# Single swaps in a minibinder against a type VII secretion effector

The target is a type VII secretion effector from Bacilli, or possibly one domain of it.

Target sequence: MTDEVATLNDSIANYKAAVVNASALFGQFQNALKGDAYTALSTQVTQSLQTNQLLVAECMTLGTQLSNFASEISEAESSVSFE

Starting minibinder, 94 residues: NNFLEKVLFELADKNDEELFNAMSKELKMEIDGDLKFKSEEEAQERIEKIKEVRKHLKEIAKQGYASKAYKKLDKFFDKYLKKLEKEKEKAKNQ

Predicted complex (target, then binder):
Amino acid sequence: MTDEVATLNDSIANYKAAVVNASALFGQFQNALKGDAYTALSTQVTQSLQTNQLLVAECMTLGTQLSNFASEISEAESSVSFE
Amino acid sequence: NNFLEKVLFELADKNDEELFNAMSKELKMEIDGDLKFKSEEEAQERIEKIKEVRKHLKEIAKQGYASKAYKKLDKFFDKYLKKLEKEKEKAKNQ
């Protein structure tokens, strides 16, 4: 359980890094071109990046919830008595 | 957890694919359009900035996401830089 949660949290970190890196690259690309034609495309890509940022936040919440669940199961198992 | 790890990998892969494809589309429009510069210096400034973006793209591509879309985008960068050099020479001769 704990090893699986740690692996999942690493995967969430990798996804977050991908979103951050894409945002930085896109900003640099826009600056290089400076074209008015990029305004409509820039909006579309920006909306996609914002959606991905929301998904990162949701994944981080899921990782926390899984960690809490794993702790609750471990506590319940430890409290079981054999009489 | 293997399912969730696969989903997160696919989300990262799709994120980069969408960006790289959007950038490819924009570069194709620049390549196919009427690209002209007022001066050799204006063209050279664009060349230098585009080379910097291409370098940053290569660093991101080391993450391994969207390898097919990356290869396509890198080819468009090469084609665009070649057109920029040609337009720089035209601006020099005007």
């Amino acid at each position: 359980m704990t090893d699986e949660v740690a692996t999942l949290n690493d995967s969430i970190a990798n996804y977050k890094a991908a979103v951050v890196n894409a945002s930085a690259l896109f900003g640099q690309f826009q600056n290089a071109l400076k074209g008015d034609a990029y305004t409509a495309l820039s909006t579309q890509v920006t909306q996609s990046l914002q959606t991905n940022q929301l998904l990162v936040a949701e994944c981080m919440t899921l990782g926390t919830q899984l960690s809490n669940f794993a702790s609750e199961i471990s506590e319940a198992e430890s409290s079981v008595s054999f009489e | 957890n293997n399912f969730l790890e696969k989903v997160l990998f696919e989300l990262a892969d799709k994120n980069d694919e969408e960006l790289f494809n959007a950038m490819s589309k924009e570069l194709k429009m620049e390549i196919d359009g009427d690209l002209k510069f007022k001066s050799e210096e204006e063209a050279q400034e664009r060349i230098e900035k585009i080379k910097e973006v291409r370098k940053h793209l290569k660093e991101i591509a080391k993450q391994g996401y969207a390898s097919k879309a990356y290869k396509k985008l890198d080819k468009f960068f090469d084609k665009y830089l070649k057109k920029l050099e040609k337009e720089k020479e035209k601006a020099k001769n005007q």

All structures and binding outcomes described here come from computational prediction, and none is measured.

## The N-terminal end and helix 2

The first variant carries E5L in binder helix 1, and predicted affinity decreases sharply relative to the starting design, which remains the parent. The original Glu5 rests against target Thr7. With leucine there, the binder cannot be placed reliably on the target, so there are no new contacts to interpret. The position may prefer a charged or polar side chain to a purely hydrophobic one.

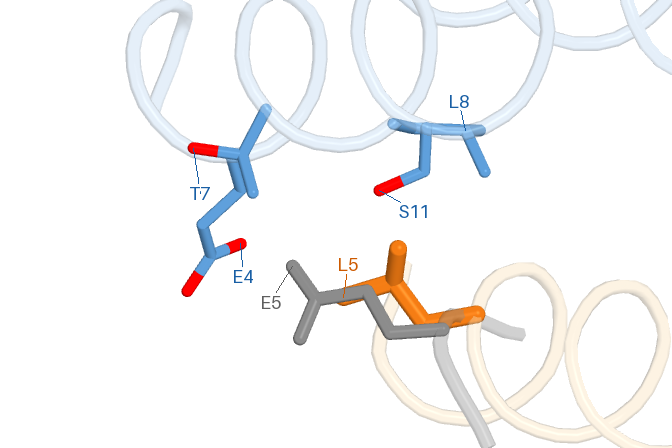
E5L beside target Thr7, Leu8 and Ser11, with the old side chain in gray, the new one in orange and target residues in blue. Here and below, any dashes link polar atoms that lie close in one sampled model; the text goes by what most predictions agree on, which may be fewer bonds.

K49L, in helix 2, also brings a large decrease in predicted affinity. In the parent, Lys49 lies against target Ala32 and near the positive charge of target Lys34. Leucine would remove any repulsion between the two lysines, but the variant yields no dependable model of the complex. The lysine's reach or polarity may be worth more than that repulsion costs.

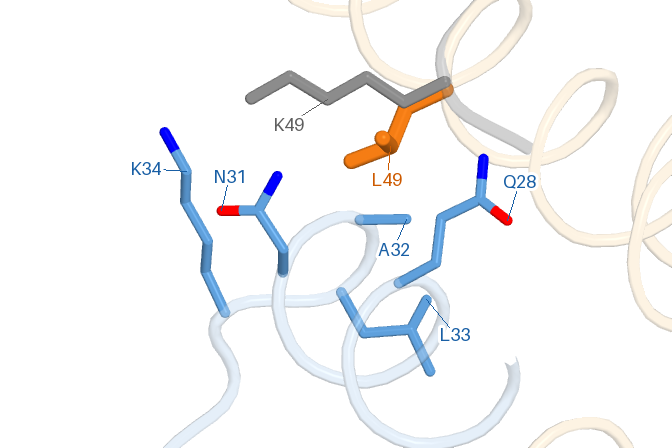
K49L overlaid on the parent's pose, near target Ala32, Leu33 and Lys34.

With N1Y, in the loop at the binder's N-terminus, predicted affinity decreases. Asn1 touches target Glu4 and forms a hydrogen bond to its backbone. Tyrosine gives up that bond and spreads over target Met1, Glu4, Val5, Leu8 and Leu66, while binder Glu26 loses contact with target Leu41. Broader packing at a chain end apparently fails to make up for these losses.

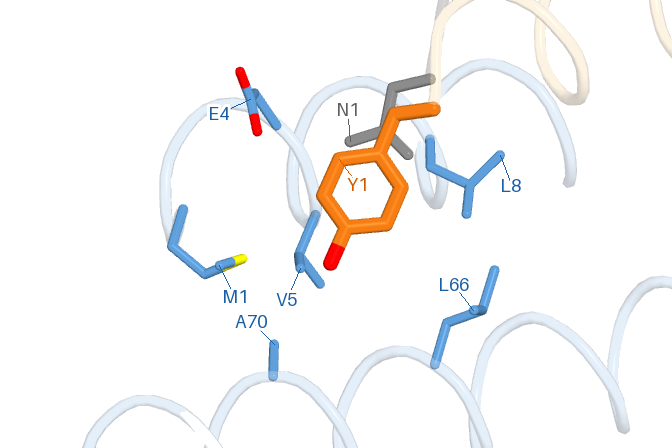
N1Y among target Met1, Glu4, Val5, Leu8 and Leu66.

The helix 2 swap H56R decreases predicted affinity greatly. The parent's His56 has two roles, lying against target Ala24 and Leu25 and hydrogen bonding to target Gln28. Arginine can also donate hydrogen bonds, but it is longer, more flexible and positively charged, and its variant has no well-defined binding mode. A compact side chain may fit this site better.

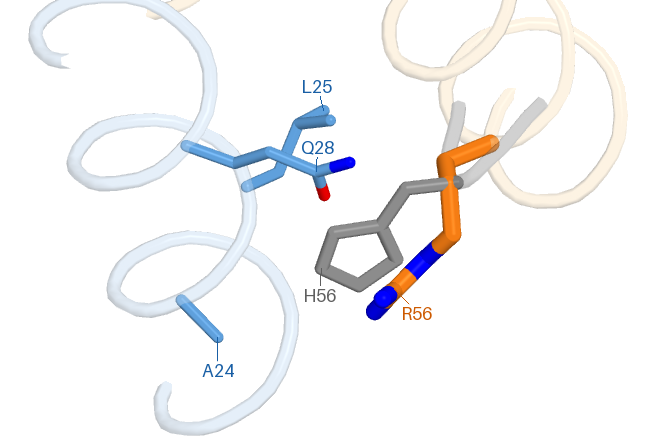
H56R next to target Ala24, Leu25 and Gln28.

H56F puts a different ring at the same position, and predicted affinity again decreases steeply. Phenylalanine could in principle cover target Ala24 and Leu25, but its side chain cannot hydrogen bond to target Gln28. The modelled complex is too uncertain to show what it does. Together, the two swaps suggest that the site depends on histidine's combination of modest size and polarity.

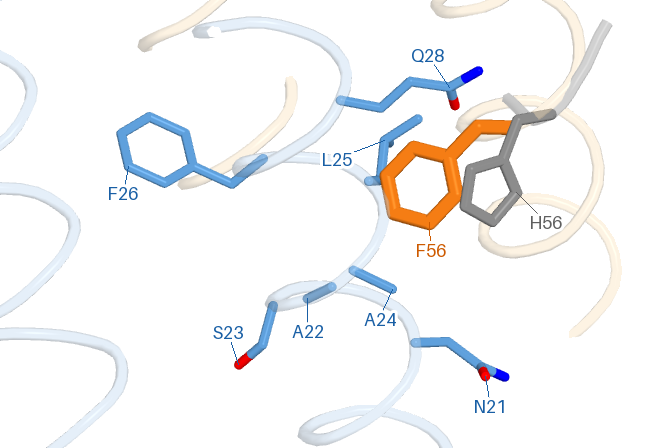
H56F superimposed on the parent's pose, with target Ala24, Leu25 and Gln28 among the surrounding residues.

## Helix 1 and the loop after helix 2

For L27K, in helix 1, the result is a large decrease in predicted affinity. Binder Leu27 belongs to a hydrophobic group, with binder Met23, Val53 and Phe77, that gathers around target Phe29. The lysine variant cannot be positioned with confidence. A likely reason is the cost of bringing a charge into these nonpolar surroundings.

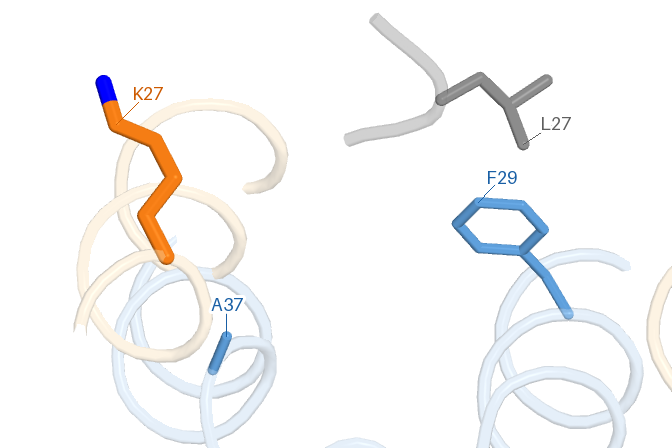
L27K laid over the parent's pose, beside target Phe29 and Ala37.

With D16N, in the middle of helix 1, predicted affinity increases, and this variant becomes the parent. Aspartate and asparagine both only graze target Ala18 and Ala22, and the contacts change at the neighbouring residue instead. Binder Asn15 gains a hydrogen bond to the backbone of target Ala18 and a contact with target Val19. It stops packing against target Asn52 but keeps its hydrogen bond there. Removing a negative charge beside two alanines may let this part of the helix settle more favorably.

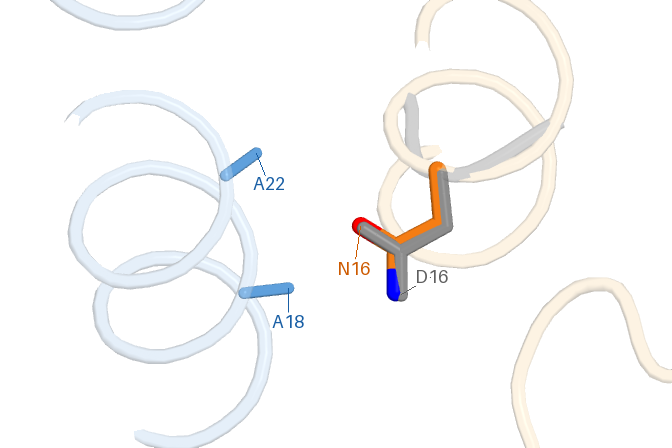
D16N opposite target Ala18 and Ala22.

N16Y enlarges the same residue, and predicted affinity decreases against the new parent. Tyrosine engages the target more directly than asparagine does, covering target Ala18 and Ala22 and hydrogen bonding to the Ala18 backbone. However, binder Asn15 loses its own bond to that backbone and packs against target Asn52 again. Binder Glu5 also parts from target Leu8, and binder Leu11 from target Leu55. The bulky ring seems to gain its contacts at the expense of others along the helix.

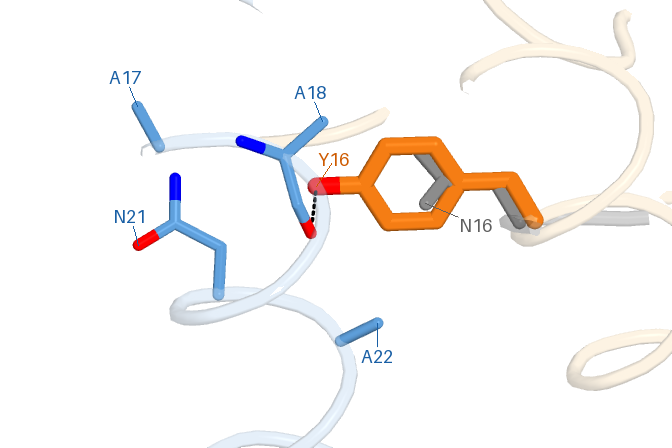
N16Y near target Ala17, Ala18, Asn21 and Ala22.

When E5L is made in the parent carrying D16N, predicted affinity decreases, though less severely than before. Here Glu5 touches target Thr7, Leu8 and Ser11, and leucine keeps the first two but loses the serine. Elsewhere, binder Lys49 is no longer close to target Lys34. The repeated decrease supports the idea that a position facing threonine and serine suits a polar group.

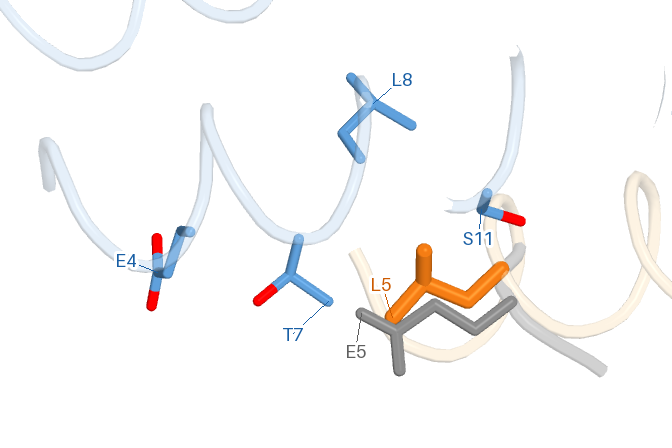
E5L in the D16N background, with target Thr7, Leu8 and Ser11.

The conservative swap L27V decreases predicted affinity. Valine still touches target Phe29, but farther along the helix binder Leu11 loses target Leu55, and binder Asn15 trades its bond to target Ala18 for packing against target Asn52. Valine is shorter than leucine and less favorable in helices. Taken with L27K, this suggests that the position needs the right shape as well as hydrophobicity.

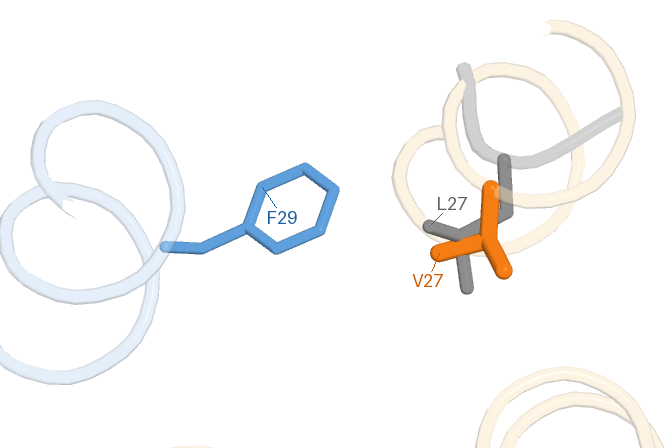
L27V alongside target Phe29.

Y65K, in the loop after helix 2, produces a steep decrease in predicted affinity. The parent's Tyr65 lies over target Ala18, whereas the lysine variant gives no trustworthy arrangement of the two proteins. A broad aromatic ring probably covers this small nonpolar patch better than a flexible, charged chain can.

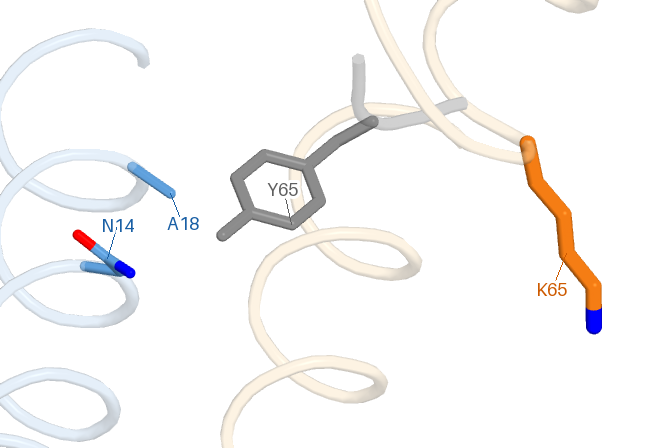
Y65K placed on the parent's pose, near target Asn14 and Ala18.

After E5D, predicted affinity is essentially unchanged, and the parent keeps Glu5. The shorter aspartate replaces glutamate's packing against target Thr7, Leu8 and Ser11 with a hydrogen bond to that serine. Since aspartate is tolerated and leucine is not, the acidic group appears to matter more here than side-chain length.

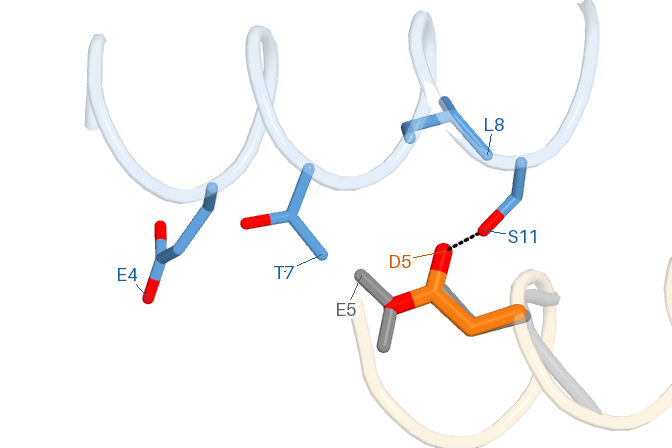
E5D facing target Thr7, Leu8 and Ser11.

## The middle of helix 1 and the helix 2 face

N15L, in helix 1, increases predicted affinity and is carried forward with D16N as the new parent. Asn15 touches target Val19 and hydrogen bonds to target Asn52 and the backbone of target Ala18. Leucine forfeits both bonds but nestles among target Val19, Ala22, Ser48, Leu49 and Asn52, bridging two helical stretches. Nearer the N-terminus, binder Glu5 loses target Thr7 and Leu8, and binder Ala12 loses target Tyr15. Filling this partly hydrophobic groove probably outweighs those losses, since hydrogen bonds at an interface must compete with bonds to water.

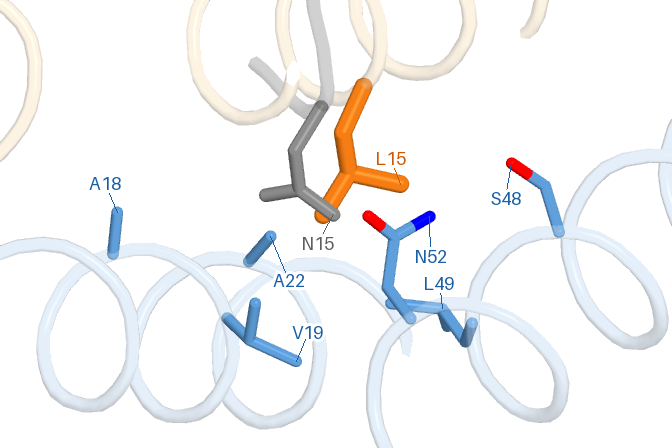
N15L amid target Val19, Ala22, Ser48, Leu49 and Asn52.

With L15F at the same site, predicted affinity decreases sharply. Phenylalanine retains target Val19, Ala22, Leu49 and Asn52 but loses Ser48. Binder Met23 gains a contact with target Phe26, while binder Lys25 loses one with target Leu41. These modest shifts do not explain so large an effect, although the rigid ring may be too bulky for a groove that accommodates leucine.

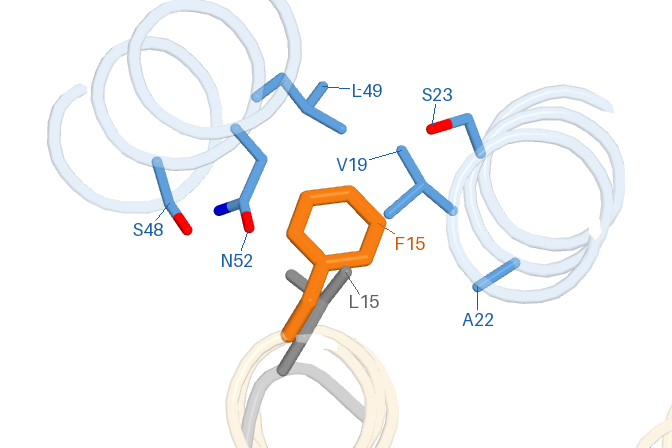
L15F with target Val19, Ala22, Ser48, Leu49 and Asn52 around it.

I50M, in helix 2, leaves predicted affinity about level and is not retained. Ile50 only brushes target Ala32 and Leu33, whereas methionine lies against both and reaches target Phe29. Target Leu33 also gains binder Glu26 as a partner and loses binder Tyr80. The swap may largely redistribute packing over a patch that is already covered.

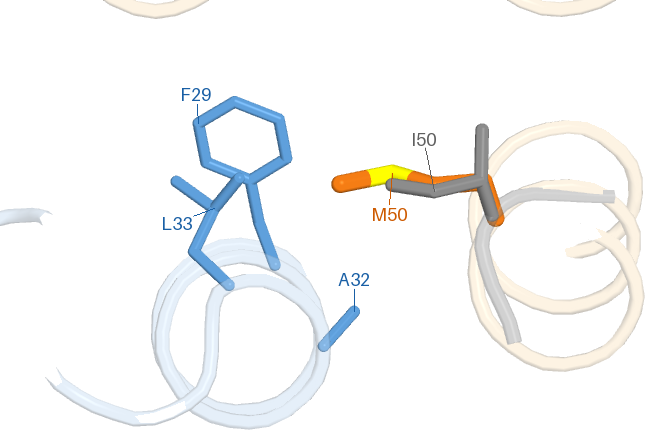
I50M beside target Phe29, Ala32 and Leu33.

The helix 1 swap N21E makes no appreciable difference to predicted affinity, so the parent stands. Neither asparagine nor glutamate keeps up a contact with the target from this position, which probably explains why the added charge is tolerated.

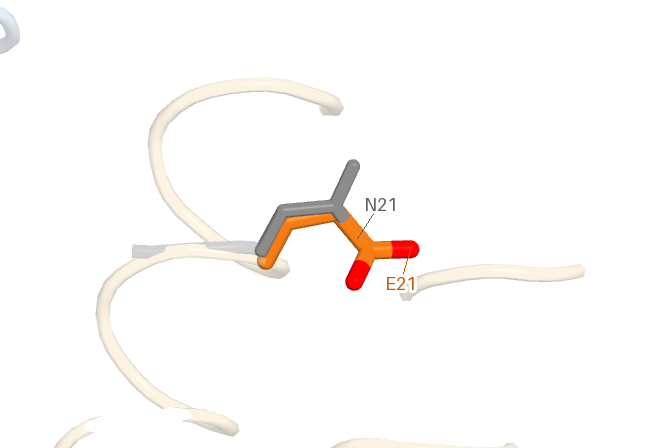
N21E on the binder, with no target residue near enough to be drawn.

## The interface as a whole

The best design combines D16N and N15L. Its predicted affinity is much higher than that of the starting design, and its interface is modelled with confidence.

Best design: NNFLEKVLFELADKLNEELFNAMSKELKMEIDGDLKFKSEEEAQERIEKIKEVRKHLKEIAKQGYASKAYKKLDKFFDKYLKKLEKEKEKAKNQ

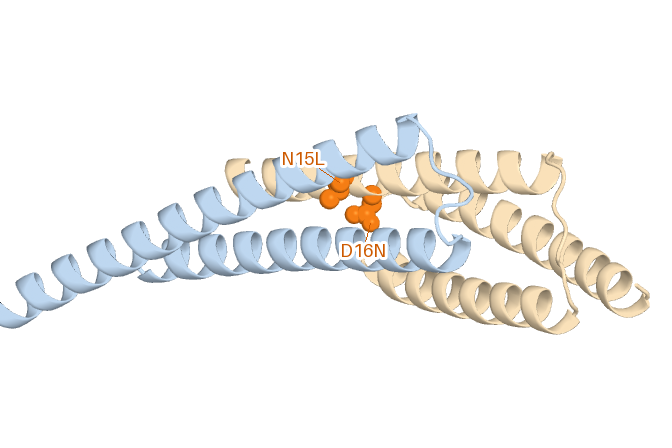
The whole complex, with the target in pale blue, the binder in pale orange and the side chains changed by N15L and D16N as orange spheres.

The predictions favor a hydrophobic binder face running along the target's helices. At one end, binder Leu4, Leu8 and Leu11 cover target Leu8, Ile12 and Tyr15. Farther along, binder Leu19, Met23, Val53, Leu57, Ile60 and Phe77 cover the patch formed by target Leu25, Phe26 and Phe29. These positions are not varied, so their roles are inferred from contacts alone.

Among the binder positions that are varied, the predictions favor leucine at 15, in the groove between target Val19 and Leu49, and leucine at 27, against target Phe29. They prefer small, neutral asparagine at 16 and tyrosine at 65, both near target Ala18. They also favor keeping several polar binder residues: Asn1 by target Glu4, an acidic residue at 5 by target Ser11, Lys49 by target Ala32 and His56 bonded to target Gln28. Binder positions 21 and 50 each tolerate the one alternative tried.

The changes to avoid, on these predictions, are large aromatic rings at binder positions 1, 15 and 16, lysine at 27 or 65, valine at 27, leucine at 5 or 49, and arginine or phenylalanine at 56. Extra contact alone does not reliably increase predicted affinity, and this target appears to favor side chains whose size and polarity match the surface they face.